A two-helix minibinder against alpha-L-glutamate ligase

The starting design is a 64-residue minibinder that lays its second helix across several strands and loops of its target, an alpha-L-glutamate ligase from Cyanobacteriota, with support from its first helix. All structures and all gains or losses in binding described here are computed, and none has been checked by measurement.

Target sequence: MTKTKLLIIGWREWVALPDLGIGKIKAKIDTGARSSSLHAFDIQIVETPGEPSPGKRRVRFKVHPIQRDTINTVSAEVDLLEYRPVRNSGGQTELRPVILTDIELMGKRWLMELTLTNRDAMGFRMLLGRQALKGRFLIACHQSFLSDSQ

Starting design: SYDAQIRMLEGMLADAQGELRAIQASGNQSSGARRRMDELRQNIRPVKDELSYVRRKKAIADAQ

Structure prediction before any mutation:
């Protein structure tokens, strides 16, 4: 039997979200969460004008991709996949917009589901959950930024 | 179904509004209570918006 070889990543990594215009963002690898999240602000849902209700919806939002930097702002607008109930760290359920977008990590690019939240996650704009990581990586929990060695 | 989605959203709304009212009734004016109230208000808005959206989809479906 041929064994599948998985690349190794640290507990935090640099990733890209190229279709959002984000070339580098710090992500925490969060195996305790099923869903991935992105810290965003000015989140607005826009329904397509001129169509009878209900129309197609898009989500507009902004990101500060560099931690502690409020000057470098990326604006994005993408189709809204859905609103999804998501349990937060305090055990409360909240409704988050979900998008589909490509992620790049360790030379791999794939389509992932990404929830948008206006909550900061302890110095991380982005958390990668199990759904995005499934079948792709092994996690060296004591290492960081193995993507820099690429 | 739309009916199931509406029931779920109504439950989320009732839970969030109930917690908000309980904090307001407690008189707790700590910074933690203020942050939680702001968080609840921010969480309530998308639930109301989605509920309105799903109700509109149901009304169109029922008319066909």

The binder's Leu9, Met12 and Val47 gather around the target's Leu95, while its Pro46 and Glu50 rest on the target's Tyr83. Salt bridges join binder Glu39 to target Arg119, binder Glu50 to target Arg57, and binder Arg56 to target Glu47. Near the end of the second helix, the binder's Tyr53, Lys57 and Ile60 lie against the target loop containing Pro54. Each variant is made from, and compared with, the best design so far, called the reference.

1. With isoleucine in place of Leu9, glutamate in place of Tyr53 and tyrosine in place of Arg56, the binder is predicted to fall far below the reference. No reliable placement emerges, so only the old contacts can be read. Tyr53 lay against the target's Pro54 and Arg57, and Arg56 paired with its Glu47. Removing a ring and a positive charge beside that acidic residue may be costly.

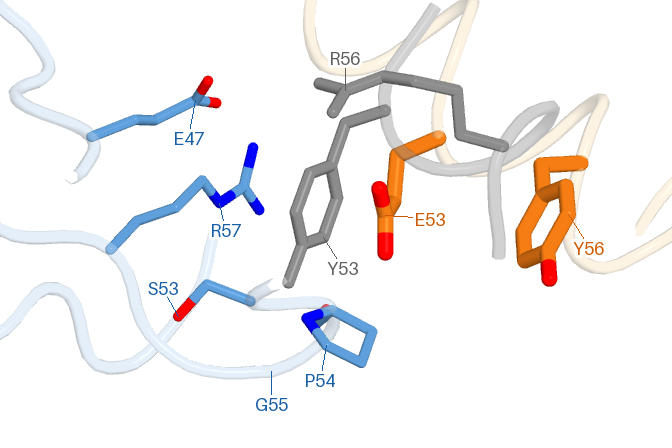
Glutamate at binder position 53 and tyrosine at 56 near target Glu47, Pro54 and Arg57, with old side chains gray, new ones orange and target residues blue. Each close-up shows one of several predicted models, with close polar atoms joined by dashes; some don't hold up in repeat predictions, and the text doesn't count them.

2. The changes are leucine in place of Met12, methionine in place of Glu50 and alanine in place of Ile60, and the predicted hold is much looser. The binder's position becomes uncertain. Met12 covered target residues 93 to 95, and Ile60 met the Pro54 loop. Methionine might imitate the packing of Glu50, but cannot supply its salt bridge to the target's Arg57.

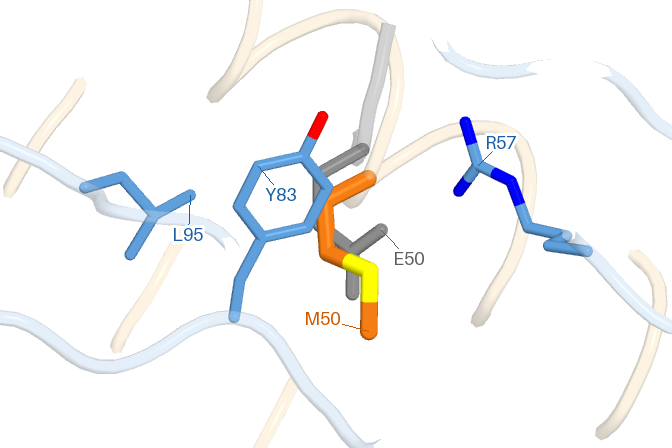
Methionine in place of binder Glu50, with target Arg57, Tyr83 and Leu95.

3. According to the prediction, glycine in place of Leu9 and phenylalanine in place of Asn43 make the binder far worse at holding the target. No dependable complex is obtained. Glycine removes a side chain that touched the target's Leu95 and tends to destabilize helices, while phenylalanine brings bulk where asparagine only grazed the target's Glu94 and Arg119.

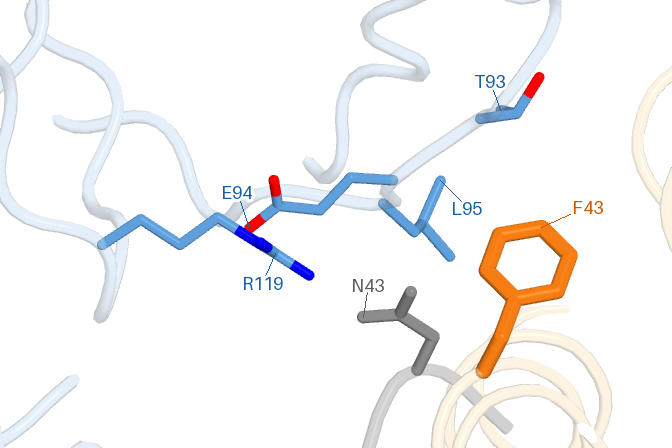
Phenylalanine in place of binder Asn43, with target Thr93, Glu94, Leu95 and Arg119.

4. Given leucine in place of Pro46, valine in place of Glu50 and aspartate in place of Ile60, the binder is expected to underperform the reference badly. Its placement is unresolved. Both Pro46 and Glu50 lay on the target's Tyr83. The salt bridge to target Arg57 is again ruled out, and a charge replaces the hydrocarbon that faced target Pro54.

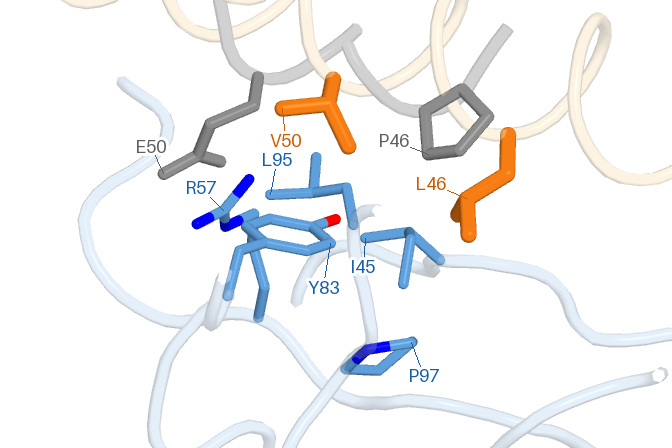
Valine at binder position 50 and leucine at 46, with target Arg57, Tyr83 and Leu95.

5. Aspartate in place of Glu19 and asparagine in place of Glu50 leave the binder far behind the reference in the prediction, without a trustworthy pose. Glu19 hardly reached the target's Gln92, so suspicion falls on position 50. Asparagine is polar, but has neither the length nor the charge that glutamate offered the target's Arg57.

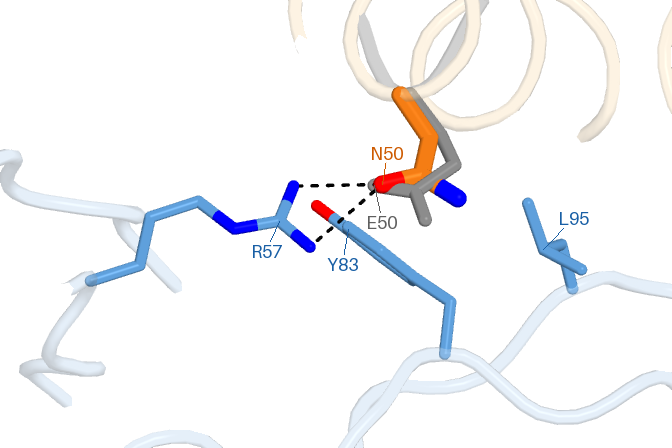
Asparagine in place of binder Glu50, with target Arg57, Tyr83 and Leu95.

6. Methionine goes in place of Arg56 and alanine in place of Ile60, and the computed hold is looser. Methionine settles against the target's Pro54 but gives up the salt bridge to its Glu47. Alanine makes no lasting contact, and the binder's Gln42 loses its hydrogen bond to target Asn118. The new packing apparently does not repay these losses.

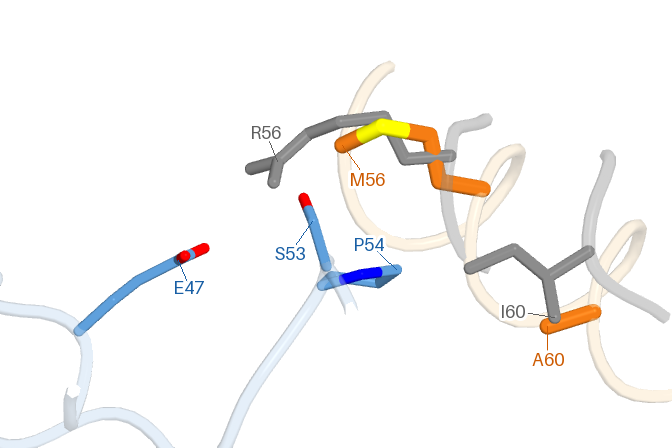
Methionine at binder position 56 and alanine at 60, with target Glu47, Ser53 and Pro54.

7. By the prediction, phenylalanine in place of Met12 and glutamate in place of Pro46 make the binder much worse at holding the target. The model finds no convincing arrangement. A rigid ring may not follow the target's strand at Leu95 as flexible methionine did, and a carboxylate may be a poor partner for its Tyr83.

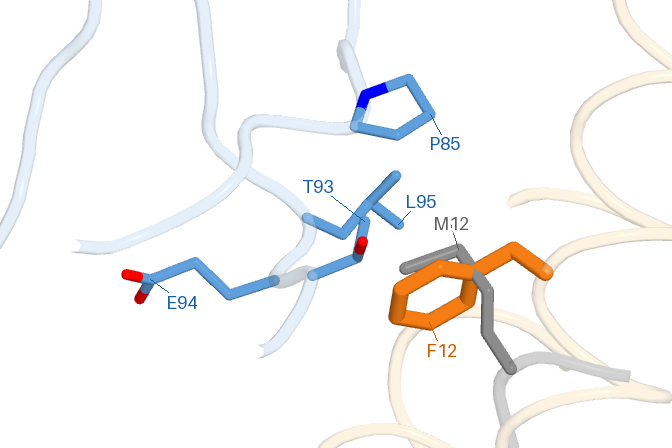
Phenylalanine in place of binder Met12, with target Pro85, Thr93, Glu94 and Leu95.

8. With glutamine in place of Glu19 and alanine in place of Ile60, the binder is predicted to outperform the reference. Where glutamate only brushed the target's Gln92, glutamine forms a hydrogen bond, its amide being able to donate as well as accept. Alanine keeps contact with target Ser53 but no longer packs against Pro54. The new bond is a plausible source of the gain, though it is not tested alone. This variant becomes the reference.

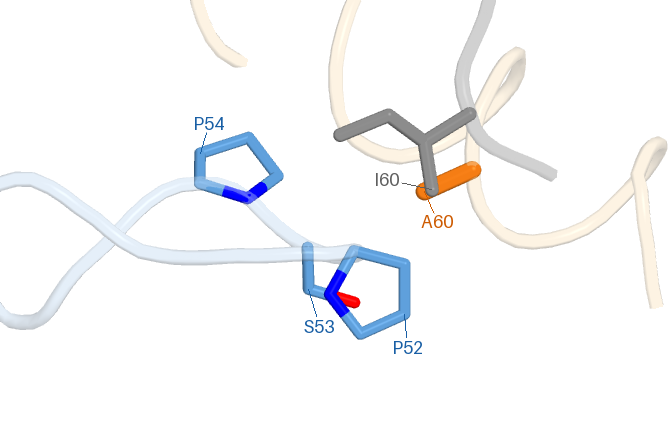
Alanine in place of binder Ile60, with target Pro52, Ser53 and Pro54.

9. A variant with alanine in place of both Leu9 and Glu50 stands far below the reference in predicted binding. It cannot be placed with confidence. Both side chains reached the target's Leu95, and shortening them probably uncovers that hydrophobic residue while also abandoning the charge pair with target Arg57.

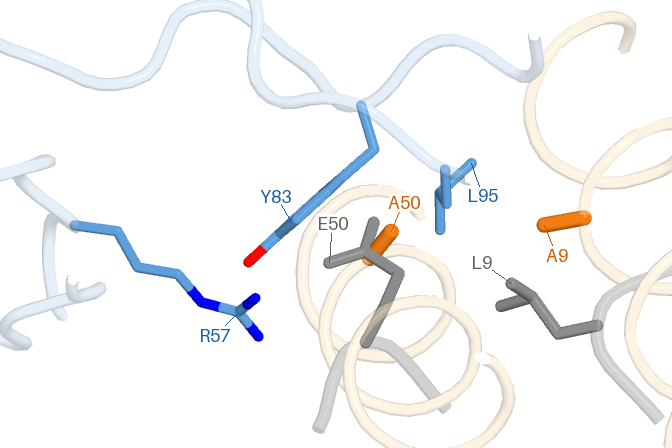
Alanine at binder positions 9 and 50, with target Arg57, Tyr83 and Leu95.

10. The changes are methionine in place of Gln19 and glutamate in place of Tyr53, and the expected grip is far looser. No clear pose results. Methionine cannot reproduce the amide's hydrogen bond to target Gln92. Glutamate lacks the broad face that tyrosine presented to the target's Glu47, Pro54 and Arg57, and may repel the first of these.

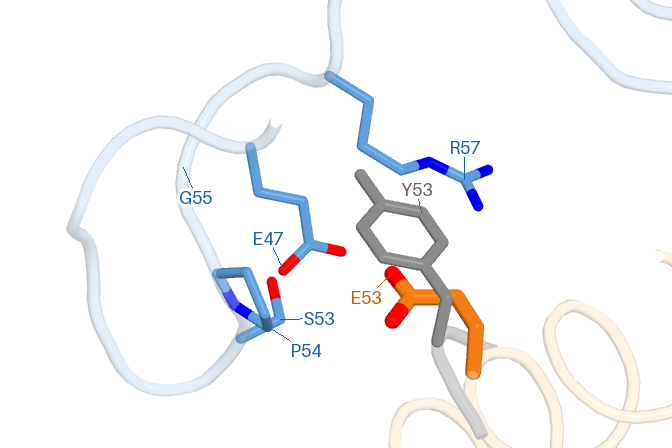
Glutamate in place of binder Tyr53, with target Glu47, Pro54 and Arg57.

11. According to the prediction, glutamate in place of Met8, phenylalanine in place of Pro46 and asparagine in place of Ser52 make the binder better at holding the target. Proline touched only the target's Tyr83, whereas phenylalanine spans its Ile43, Tyr83, Leu95 and Pro97. Filling this hydrophobic patch, and removing a proline from mid-helix, probably explain the gain, although the three changes are not separated. Glu8 gives up methionine's contact with target Pro85, and position 52 remains without a steady partner.

Elsewhere, the binder's Asn43 gains a hydrogen bond to the backbone of target Leu95 and packs against Glu94, and its Gln42 rests on target Asn118. Some packing by binder Leu9, Tyr53 and Ala60 fades. All three changes pass into the new reference.

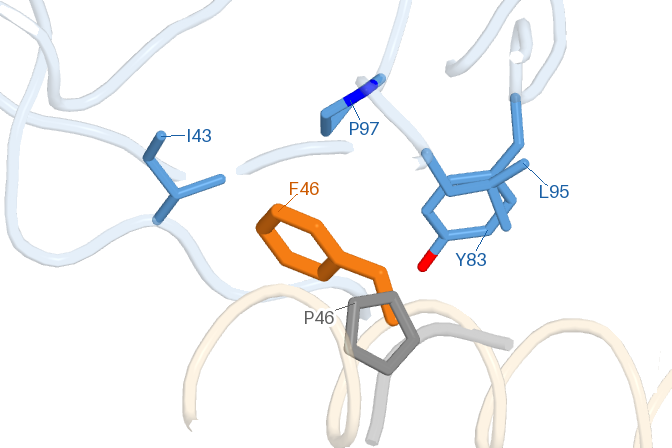
Phenylalanine in place of binder Pro46, with target Ile43, Tyr83, Leu95 and Pro97.

12. With asparagine in place of Leu9 and leucine in place of Val47, the binder is computed to do far worse than the reference. Both old residues faced the target's Leu95, Leu9 only faintly. Now Asn9 hydrogen-bonds to target Arg12 and Leu47 lies on target Trp11, while the binder's Met12 leaves Leu95. These partners lie outside the original site, suggesting that the binder has been displaced.

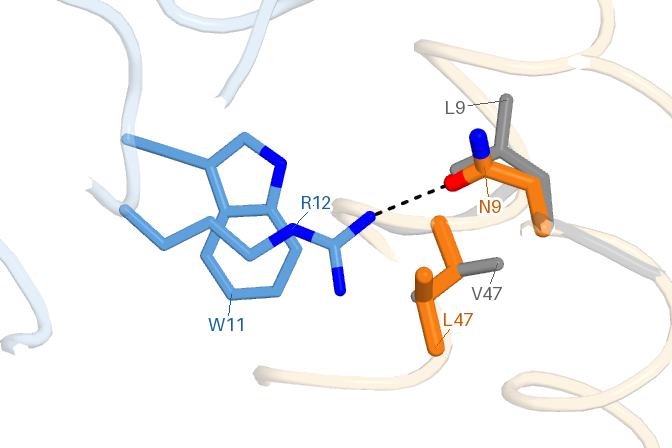
Leucine at binder position 47 and asparagine at 9, with target Trp11 and Arg12 and the old binder laid onto the new pose.

13. Threonine in place of Asn43, methionine in place of Phe46 and glutamate in place of Arg56 put the binder far beneath the reference in the prediction. Its position is undetermined. The changes remove the amide that bonded to the backbone of target Leu95 and the ring that covered the hydrophobic patch, and they reverse the charge that paired with target Glu47. Any of these could contribute.

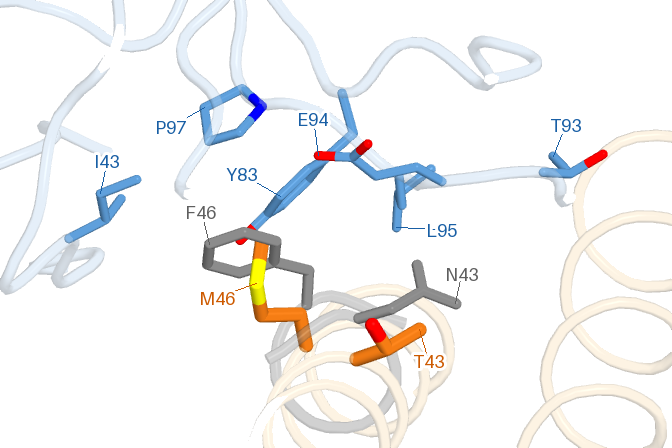
Methionine at binder position 46 and threonine at 43, with target Ile43, Tyr83, Glu94, Leu95 and Pro97.

14. Leucine goes in place of Arg36 and lysine in place of both Glu39 and Phe46, and the modelled hold is much looser. Leu36 removes a positive charge near the target's Arg119, but Lys39 forfeits the salt bridge to that residue. Lys46 bonds to the backbone of target Leu95, which the binder's Asn43 releases, and leaves the hydrophobic patch uncovered. Scattered new contacts elsewhere seem a poor substitute.

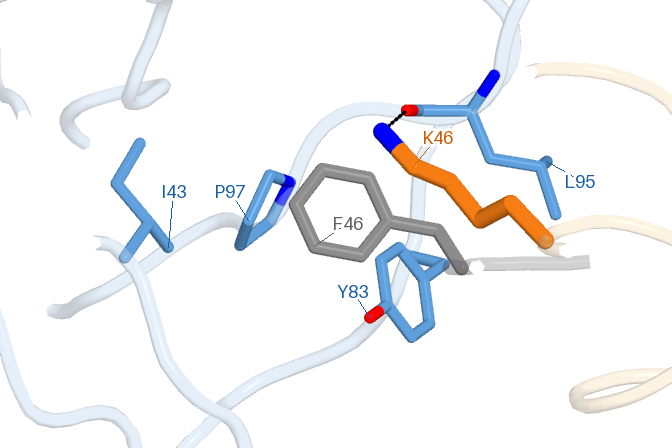
Lysine in place of binder Phe46, with target Ile43, Tyr83, Leu95 and Pro97.

15. The prediction is that aspartate in place of Glu39, methionine in place of Asn43 and tyrosine in place of Val47 make the binder far worse at holding the target. Aspartate preserves the salt bridge to target Arg119 and adds a hydrogen bond to Asn118. Methionine, however, loses the bond to the backbone of target Leu95. Tyrosine still touches that leucine but the binder's Met12 no longer does, perhaps because the ring crowds it out.

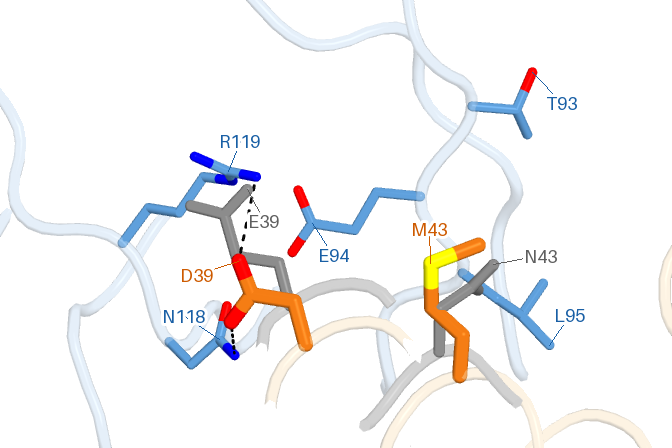
Aspartate at binder position 39 and methionine at 43, with target Glu94, Leu95, Asn118 and Arg119.

16. With aspartate in place of Gln42, tyrosine in place of Phe46 and serine in place of Lys57, the binder is predicted roughly to match the reference, which is retained. Tyrosine covers the same patch as phenylalanine. Asp42 and Ser57 all but withdraw from the target's Asn118 and Pro54, respectively, and binder Glu50 slips off target Leu95. These contacts appear dispensable in this combination.

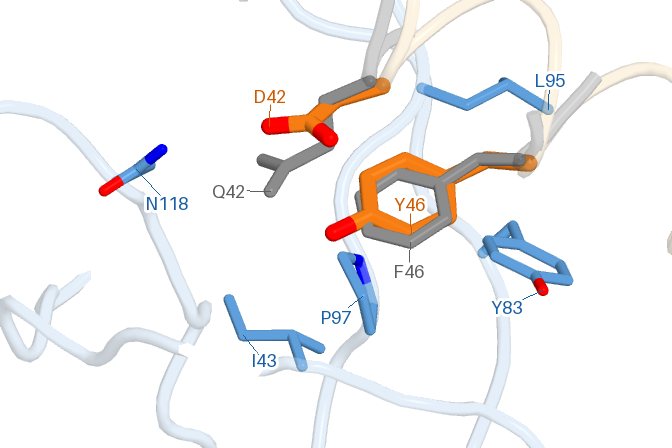
Tyrosine at binder position 46 and aspartate at 42, with target Ile43, Tyr83, Leu95, Pro97 and Asn118.

17. A variant with glutamine in place of Arg36, tyrosine in place of Asp49 and arginine in place of Tyr53 is predicted to trail the reference by a wide margin. No credible pose is found. Asp49 formed a salt bridge with the target's Arg57 and a hydrogen bond with its Tyr83. Removing that acid while setting a positive charge beside the same arginine probably works against the pairing.

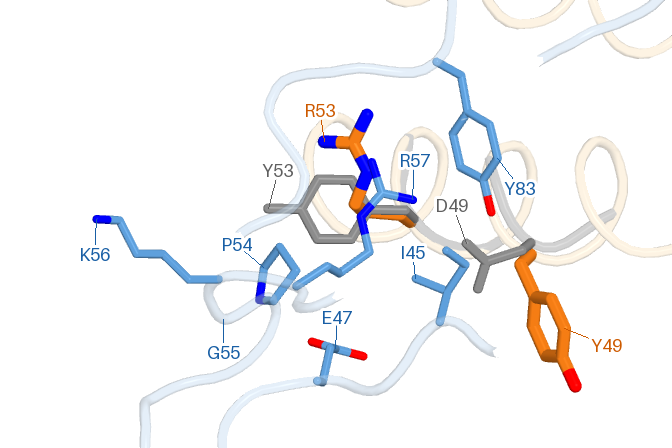
Arginine at binder position 53 and tyrosine at 49, laid onto the earlier design's pose, with target Pro54, Arg57 and Tyr83.

18. The changes are proline in place of Arg36, tyrosine in place of Arg45 and phenylalanine in place of Tyr53, and the computed hold is about the same. Pro36 makes no steady contact. Tyr45 trades a backbone hydrogen bond at target Ile43 for one at Ile45, and packs against Gln44 and Ile45. Phe53 loses the bond to the backbone of target Gly55 but still covers Pro54 and Arg57, suggesting that the ring matters more than the hydroxyl. The reference stays.

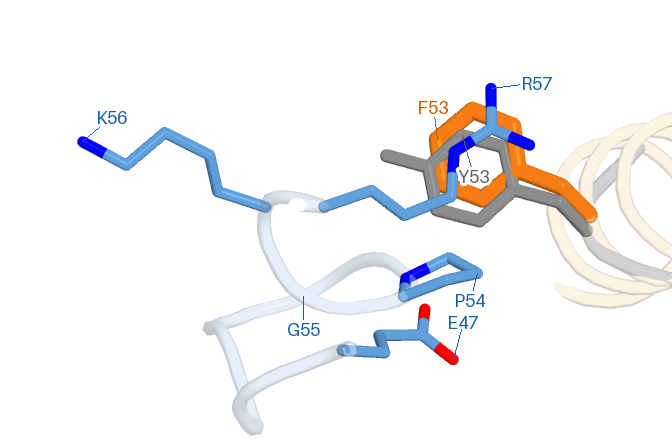
Phenylalanine in place of binder Tyr53, with target Pro54, Gly55 and Arg57.

19. According to the prediction, phenylalanine in place of both Gln42 and Ala60, with aspartate in place of Arg45, makes the binder much worse at holding the target. Phe42 keeps the contact with target Asn118, and Phe60 extends over target Pro52, Ser53 and Pro54. Asp45 loses the hydrogen bond to the backbone of target Ile43. That loss may matter, but the contacts do not explain so large a decline.

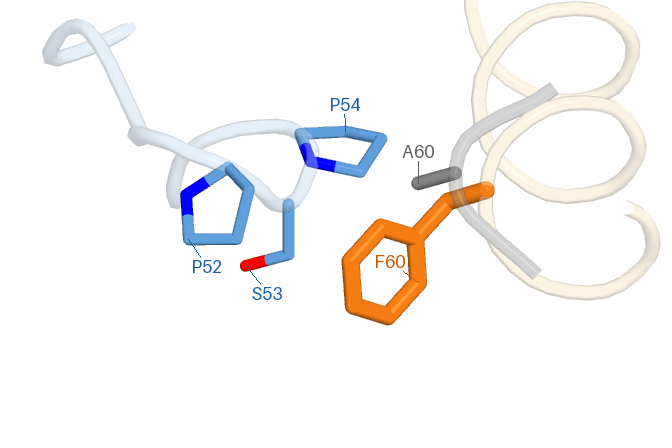
Phenylalanine in place of binder Ala60, with target Pro52, Ser53 and Pro54.

The best design is variant 11, which carries Glu8, Gln19, Phe46, Asn52 and Ala60. Its interface is modelled with confidence, and it is predicted to bind far better than the starting design.

Final design: SYDAQIRELEGMLADAQGQLRAIQASGNQSSGARRRMDELRQNIRFVKDELNYVRRKKAAADAQ

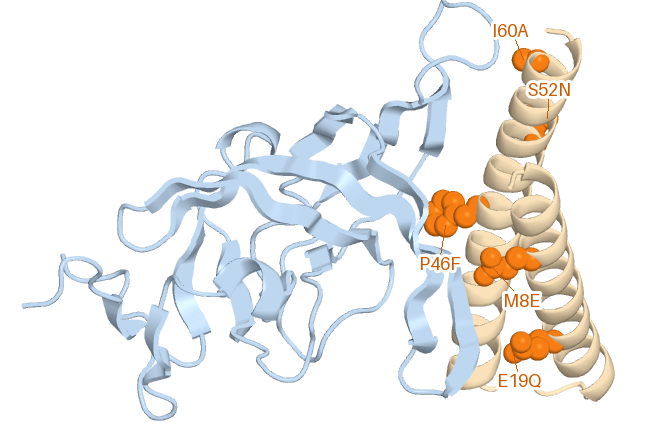
The whole final complex, with the target pale blue, the binder pale orange and the side chains that differ from the start as orange spheres.

The predictions favor an aromatic ring, phenylalanine or tyrosine, at binder position 46, covering the target's Ile43, Tyr83, Leu95 and Pro97, and another at position 53, against its Pro54 and Arg57. Around these they favor complementary charges: binder Asp49 and Glu50 for target Arg57, binder Glu39 for target Arg119, and binder Arg56 for target Glu47. The binder's Met12 and Val47 provide hydrophobic cover for target Leu95. Its amides at 19 and 43 bond to target Gln92 and the Leu95 backbone, and position 45 suits a side chain that can reach the backbone of target Ile43 or Ile45.

The features to avoid, as far as these combined changes show, are a charge at binder position 46 or 53, loss of the acid at 50, extra bulk at 47 and reversal of the paired charges. Positions 36, 42 and 57 appear more tolerant, and alanine suffices at 60.